Designing a nanobody against a DUF2283 protein

This site on a DUF2283 domain-containing protein from Bacillaceae mixes charged, polar and oily side chains across strands and loops. A binder has to cover the oily groups without burying the others unpartnered. Nothing here has been tested at the bench: structures and binding outcomes alike are computed.

Target sequence: MIKRIEFNKEVKIGYIQVIKEIKAGMVHETDELKVNPYINLDLDKDNRIIGLEIFRDEANALKNASSKDNFYLKRDNMYSLRLNDNEVASRYSYLGLEFCFSEENHRGFIGFDILDISKYPEKTL

Starting nanobody: EVQLVESGGGLVQAGGSLRLSCVASGITYISFIMAWYRQPPGNERDWVATILHKRTTYADSVKGRFTVSRDNAKNTLYLQMNSLEPEDTATYYCWDGYFEIWGQGTLVTVSS

The predicted pose of the binder on its target:
Amino acid sequence: MIKRIEFNKEVKIGYIQVIKEIKAGMVHETDELKVNPYINLDLDKDNRIIGLEIFRDEANALKNASSKDNFYLKRDNMYSLRLNDNEVASRYSYLGLEFCFSEENHRGFIGFDILDISKYPEKTL
Amino acid sequence: EVQLVESGGGLVQAGGSLRLSCVASGITYISFIMAWYRQPPGNERDWVATILHKRTTYADSVKGRFTVSRDNAKNTLYLQMNSLEPEDTATYYCWDGYFEIWGQGTLVTVSS
């Protein structure tokens, strides 16, 4: 069974695997999300977001998510991850993902939508 | 099955150093978050250090003396322990965030 979310409560640190198989060496670079310093982006050599490092209060959203059977919800031409049922108050698009937040200031991370299926082939999700 | 095996524990004099290793076997996926814990004799298990990628975080009681690191090519997590004190005496456990499993532990005894 492939686990997509890791969480350590002592440090409030979490990790989300955006693609289902991240092998050693695939993470080429790690950048901060411009609008939210508690979210880092693990990028491969083709500038795809393959993993997310999530910190502090934002990481609490991952506390109960590691046991989900279906990771993404498929909606027409996109895939969505939602960590809770909070309403989306703000969004930010970057590298084919659209990050969703419950607060207007890009805080309260809820999840993301994968908008660019050519950049993120369905078979890798 | 994935197993975590700690090694490197032993008897050391106060002020000394030890390097613990935790080898993960049976791995087909990488774990992004790994941690060290310790259980002093007769006490509860305490958090020591966590590593995510190159980001490390430490319990206040070990900051500046202990260093966690990993070698992904060897599937090995390390804990370098310097300036050891008698209160560091404990069984040290490796924890894996992907599988949420513990190793069997390695005993460190620091004598005065």

Numbering is sequential along each chain, with no antibody scheme. Every replacement is in the binder, whose binding loops are CDR1, CDR2 and CDR3. Each trial modifies the current lead, initially the starting nanobody, and is judged against it.

Trial 1. Is G97F, in CDR3, an upgrade?

Prediction: No, a large downgrade. The glycine hydrogen-bonds through its backbone to target K3. With phenylalanine, no reliable complex emerges, which suggests there is no room for a ring.

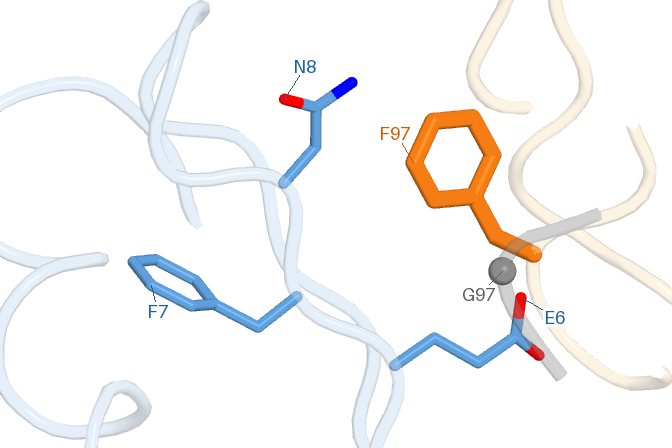
G97F beside target E6, F7 and N8, with the old side chain gray, the new one orange and target residues blue. Each close-up shows one of several predicted models, with close polar atoms joined by dashes; a bond that most other predictions lack is treated as absent in the text.

Trial 2. Would F32Y, in CDR1, be expected to raise or lower binding?

Prediction: Lower it, most likely, and sharply. The phenylalanine lies against target E6, Y15, Q17 and I22, with a backbone hydrogen bond to E6. Tyrosine keeps all this and adds a bond to the target's I22 backbone, so the contacts do not explain the loss.

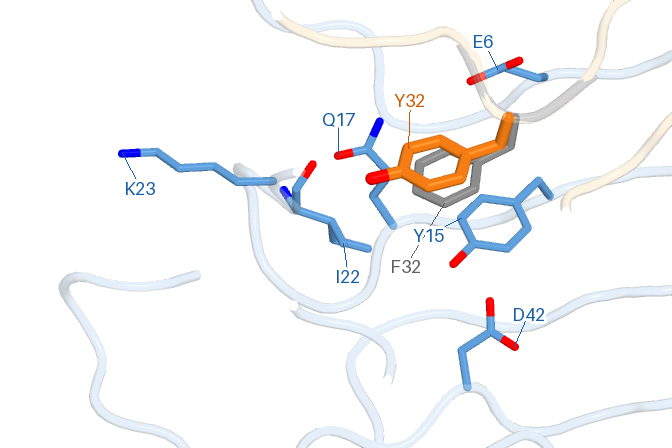
F32Y among target E6, Y15, Q17 and I22.

Trial 3. Does F32P leave the binder binding better or worse?

Prediction: Much worse. Proline still touches target E6 and Y15 but misses Q17 and I22. It also lacks an amide hydrogen, and the backbone bond to E6 disappears, plausibly adding to the cost.

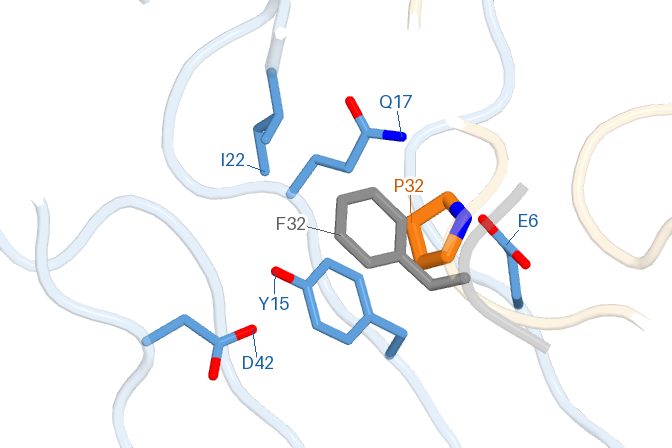
F32P with target E6, Y15, Q17 and I22.

Trial 4. Is G97A an upgrade?

Prediction: Yes, an upgrade. Alanine rests against target E6, while the backbone bonds from binder positions 97 and 98 to target K3 lapse. In CDR1, I30 gains a backbone bond with target I22, and F32 trades side-chain contact with target E6 for V27. A methyl group may fill a small gap and steady the loop. G97A is carried forward.

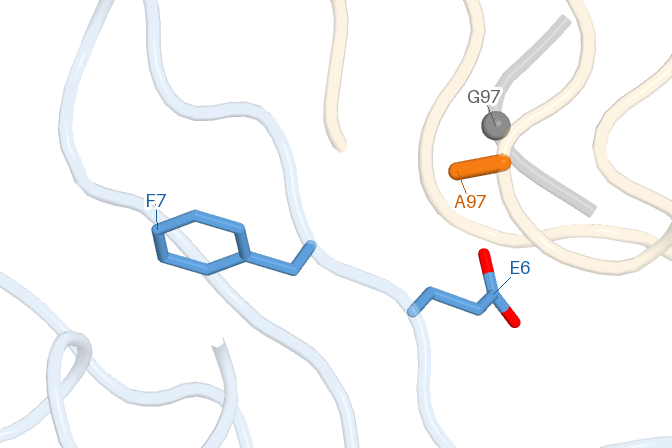
G97A next to target E6 and F7.

Trial 5. Relative to the current lead, would I30V in CDR1 raise or lower binding?

Prediction: Lower it, most likely. The isoleucine contacts target A24 and makes backbone hydrogen bonds to target Q17 and I22. The shorter valine only grazes A24 and loses those bonds, perhaps because the loop sits differently.

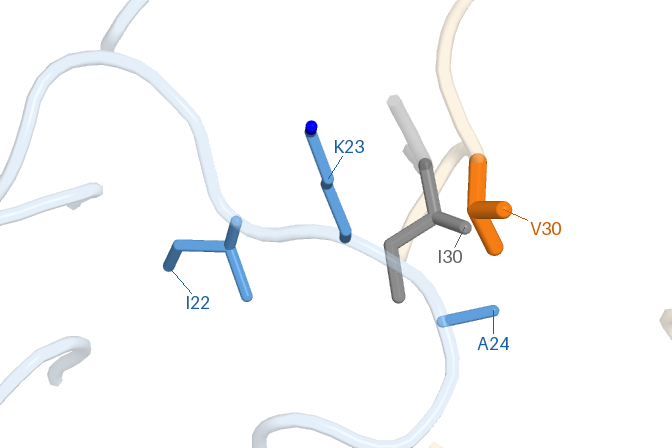
I30V near target I22, K23 and A24.

Trial 6. Is binding better or worse with F32V?

Prediction: Worse. Valine preserves the backbone bond to target E6 and the contact with Y15, but lets go of Q17, I22 and V27. Binder Y29 and I30 lose contacts too. Valine seems too short to span this patch.

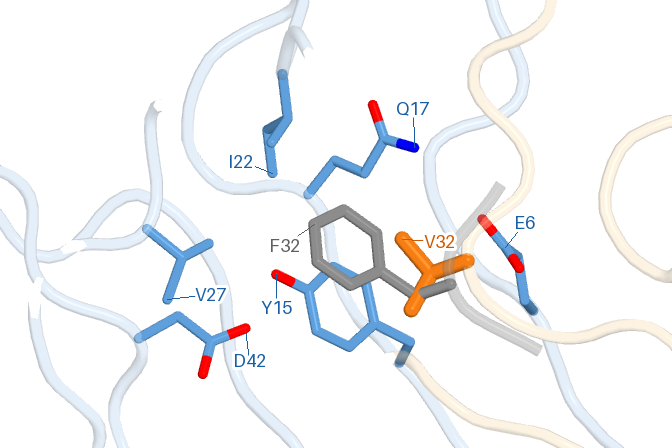
F32V with target Y15, Q17, I22 and V27.

Trial 7. Is F32Y an upgrade now that the current lead carries A97?

Prediction: No, a large downgrade. Tyrosine again bonds to the target's I22 backbone, while contact with target V27 goes and binder H53 loses packing against target V27 and D42. A hydroxyl on a rigid ring may be hard to accommodate without disturbing the neighbors.

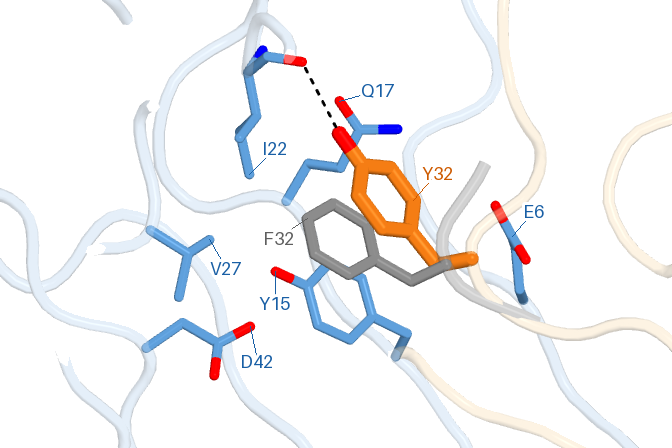
F32Y amid target Y15, I22, V27 and D42.

Trial 8. Should A97K raise or lower binding?

Prediction: Lower it, most likely by a wide margin. Alanine sits against target E6, so a positive charge might seem a natural partner, yet the lysine variant cannot be placed with confidence. As with phenylalanine, size is the probable obstacle.

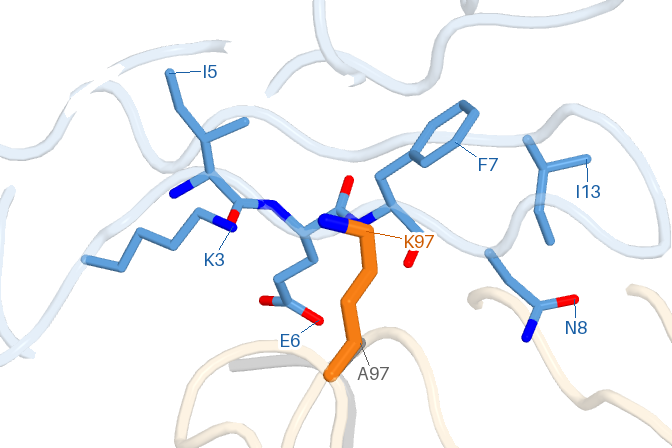
A97K laid onto the earlier design's pose, near target K3, E6, F7 and N8.

Trial 9. Do H53N in CDR2 and A97G and Y98R in CDR3 together leave binding better or worse?

Prediction: Neither; it looks about equal. Asparagine keeps the histidine's hydrogen bonds to target D42 and E53 but not its packing. Glycine merely brushes target E6. Arginine gives up the tyrosine's contact with target I2 and hydrogen-bonds to target Q17 and the K3 backbone. Gains and losses may cancel.

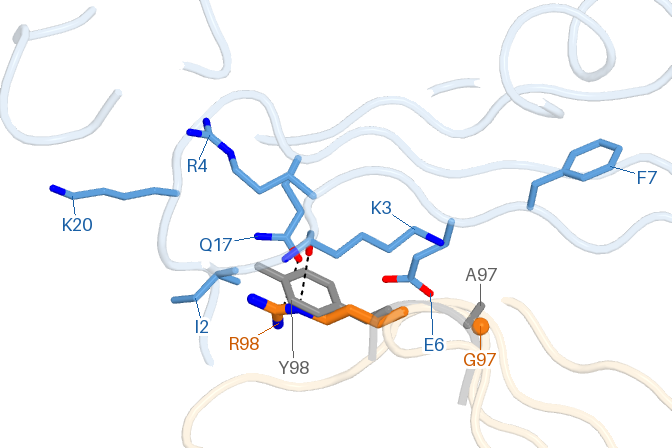
Y98R and A97G near target I2, K3, E6 and Q17.

Trial 10. Is the combination of Y29F and A35T in CDR1 with T57F in CDR2 an upgrade?

Prediction: No, a downgrade. Without its hydroxyl, binder residue 29 loses target I2 and E21 and finds no lasting partner. Threonine 35 bonds to target N8, which alanine only skimmed, and residue 57 shifts from target V11 to I13. A looser CDR1 could be responsible, but no single replacement can be blamed.

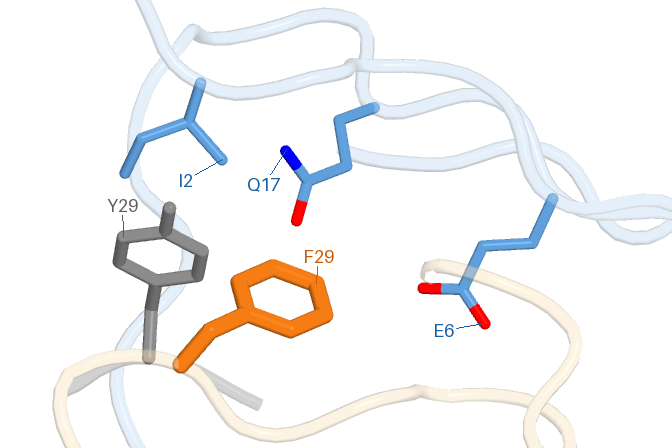
Y29F near target I2, E6 and Q17, with the old binder laid onto the new pose.

Trial 11. Would I33D, T50I and F99G, one in each binding loop, jointly raise or lower binding?

Prediction: Lower it, most likely, and severely; no credible binding arrangement is found. In the current lead, I33 lies against target E6, I13, G14 and Y15, T50 bonds to target N8, and F99 has no stable contact. Burying an acid near target E6 and removing the threonine hydroxyl are both suspects.

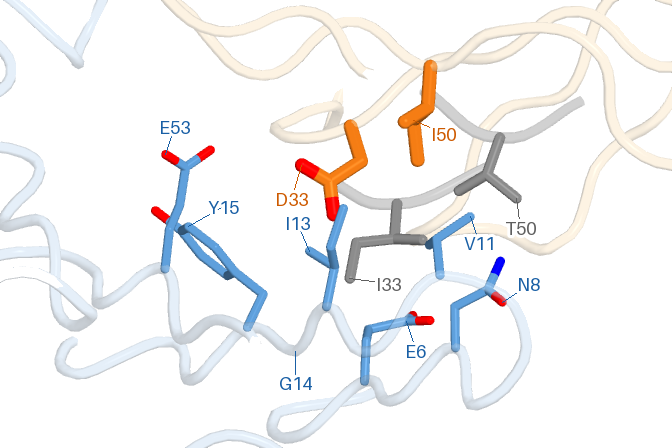
I33D and T50I among target E6, N8, V11, I13 and Y15.

Trial 12. Does Y98R alone leave binding better or worse?

Prediction: Better. The tyrosine contacts target I2, E6 and Q17. Arginine lies along target K3 and E6, forms a salt bridge with E6 and hydrogen-bonds to Q17, which probably suits this polar patch better. Since it helps alone, its companions in trial 9 may have masked the benefit. Y98R joins the current lead.

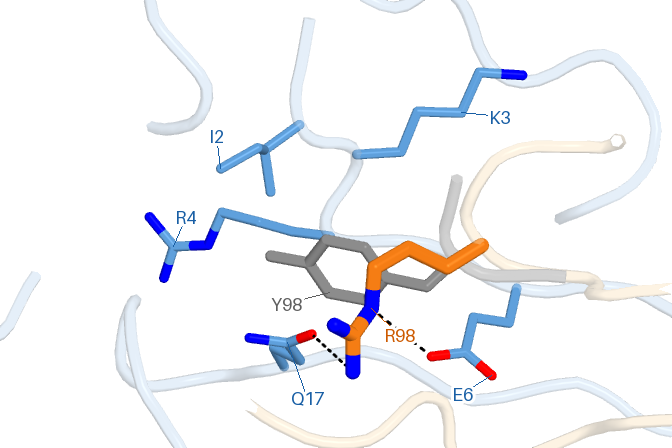
Y98R with target I2, K3, E6 and Q17.

Trial 13. Is I30P with H53Q and T57Y an upgrade?

Prediction: Yes, an upgrade. Binder I30 by now only grazes target I22, so proline has little contact to lose. Glutamine retains the hydrogen bonds to target D42 and E53, and tyrosine extends residue 57 from target V11 to I13 as well. Binder R98 and E100 lose their salt bridges to target E6 and K3. Wider oily coverage or a stiffer CDR1 could outweigh that, though the credit cannot be divided. All three are kept.

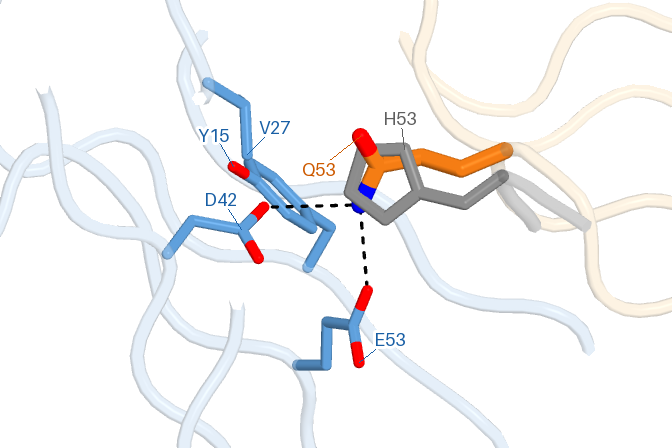
H53Q beside target V27, D42 and E53.

Trial 14. Would F32R be expected to raise or lower binding?

Prediction: Neither; it would likely stay about the same. Arginine retains the backbone bond to target E6 and the contacts with Y15 and I22, its long stem apparently standing in for the ring. It also bonds to the target's I22 backbone, so that bond alone is unlikely to explain tyrosine's result. F32 stays.

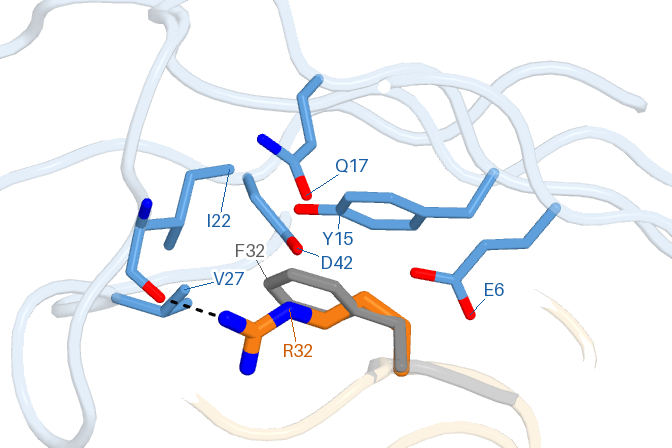
F32R among target E6, Y15 and I22.

Trial 15. Is binding better or worse with F32M?

Prediction: Neither; it looks about equal. Methionine reproduces the phenylalanine's contacts with target E6, Y15 and I22. Reach and fit seem to matter more here than aromaticity. The current lead is unchanged.

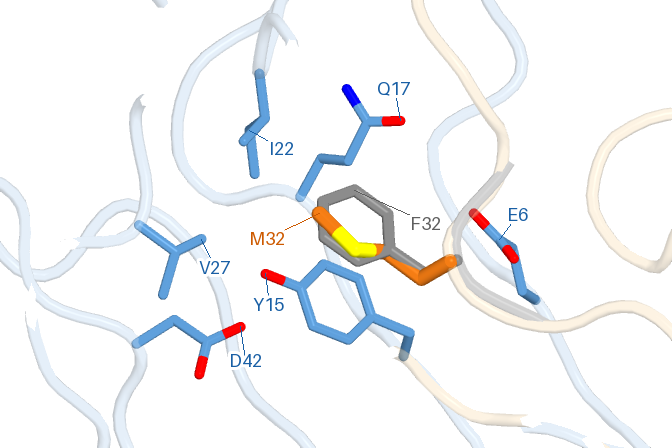
F32M alongside target E6, Y15 and I22.

Trial 16. Is A97D an upgrade?

Prediction: No, a large downgrade. Aspartate leaves target E6 and hydrogen-bonds to target N8, while binder Y37, in the framework, loses its bonds to target N8 and E10. The acid may be repelled by E6 and disrupt an existing polar network.

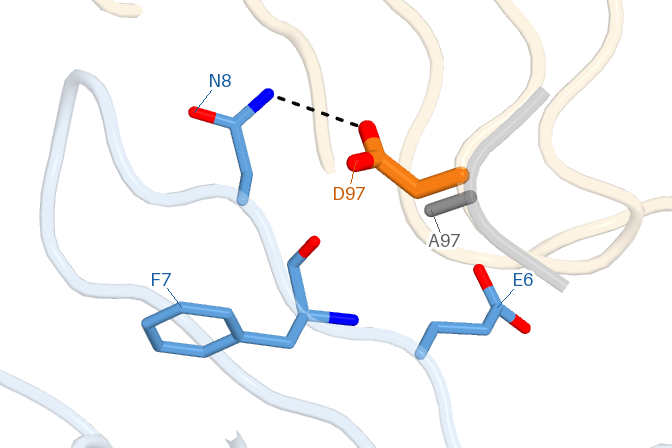
A97D near target E6, F7 and N8.

Trial 17. Would F32I, T50Y and Y57N together raise or lower binding?

Prediction: Lower it, most likely. Isoleucine does not reach target I22. Tyrosine 50 covers target V11 and I13 but forfeits the threonine's bond to N8, and asparagine 57 loses hold of V11 and I13. Binder Y37 and W47 also part from target E10. Any of these losses could contribute.

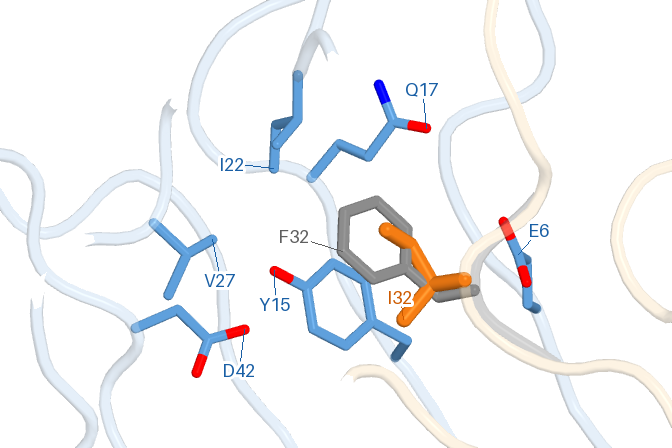
F32I with target E6, Y15 and I22.

Trial 18. Does R55K, in CDR2, leave binding better or worse?

Prediction: Neither; it looks about equal. Both side chains form a salt bridge with target E53 and lie against target F55, so either long, positive residue appears to serve. R55 remains.

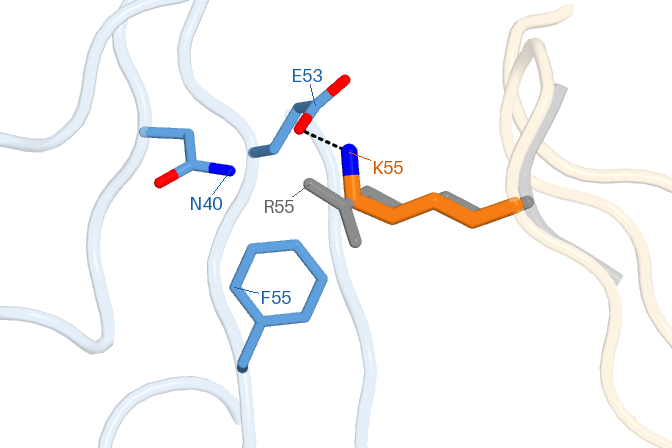
R55K beside target E53 and F55.

Trial 19. Is S31T, in CDR1, an upgrade?

Prediction: No, more of a sidegrade. Threonine firms up the serine's faint contact with target E6, and binder R98 regains its salt bridge there, yet neither brings a clear benefit. S31 is retained.

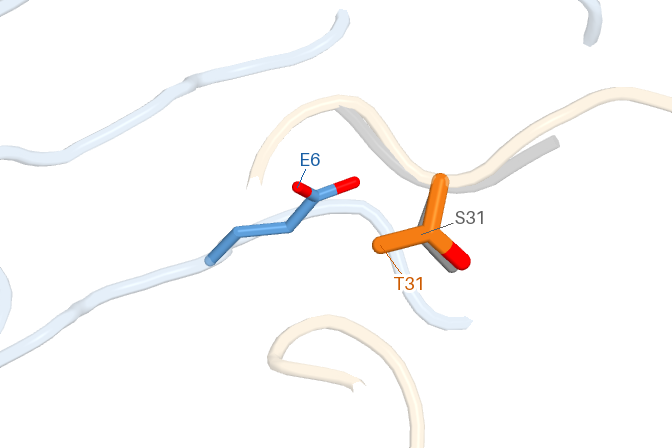
S31T next to target E6.

The best design comes from trial 13 and carries I30P, H53Q, T57Y, G97A and Y98R. It is predicted to bind far better than the starting nanobody, with a confidently modelled interface.

Final sequence: EVQLVESGGGLVQAGGSLRLSCVASGITYPSFIMAWYRQPPGNERDWVATILQKRTYYADSVKGRFTVSRDNAKNTLYLQMNSLEPEDTATYYCWDARFEIWGQGTLVTVSS

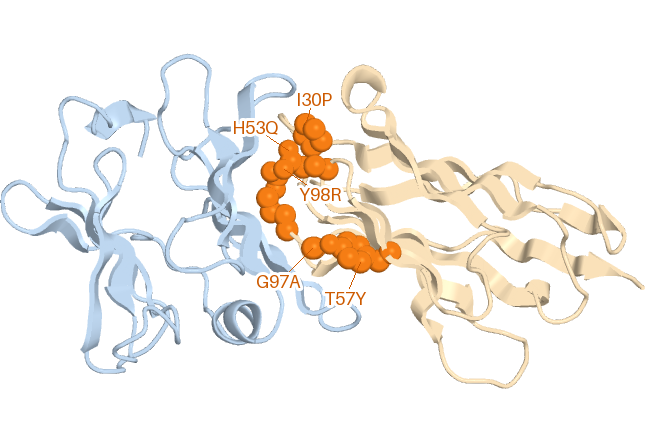
The final complex, with the target pale blue, the binder pale orange and side chains that differ from the start as orange spheres.

The predictions favor a binder built around target E6, held by backbone bonds from binder F32 and I33 and flanked by A97 and R98. Position 97 does best with alanine, and 98 prefers arginine to tyrosine. Position 32 wants a side chain that spans target Y15 and I22: phenylalanine, methionine or arginine.

Other preferences rest on modelled contacts and grouped replacements, so they are less certain. Binder I33, W47, L52 and Y57 cover the oily stretch around target V11 and I13. Hydroxyls on binder Y37 and T50 meet target N8, with Y37 also reaching E10, while binder Y29 bonds to target Q17. Target D42 and E53 take a hydrogen-bond donor at binder 53, and E53 pairs with arginine or lysine at 55.

The predictions argue against bulky or charged residues at binder 97, against tyrosine, proline or valine at 32, and against accepting a new hydrogen bond without checking which neighboring contacts it costs.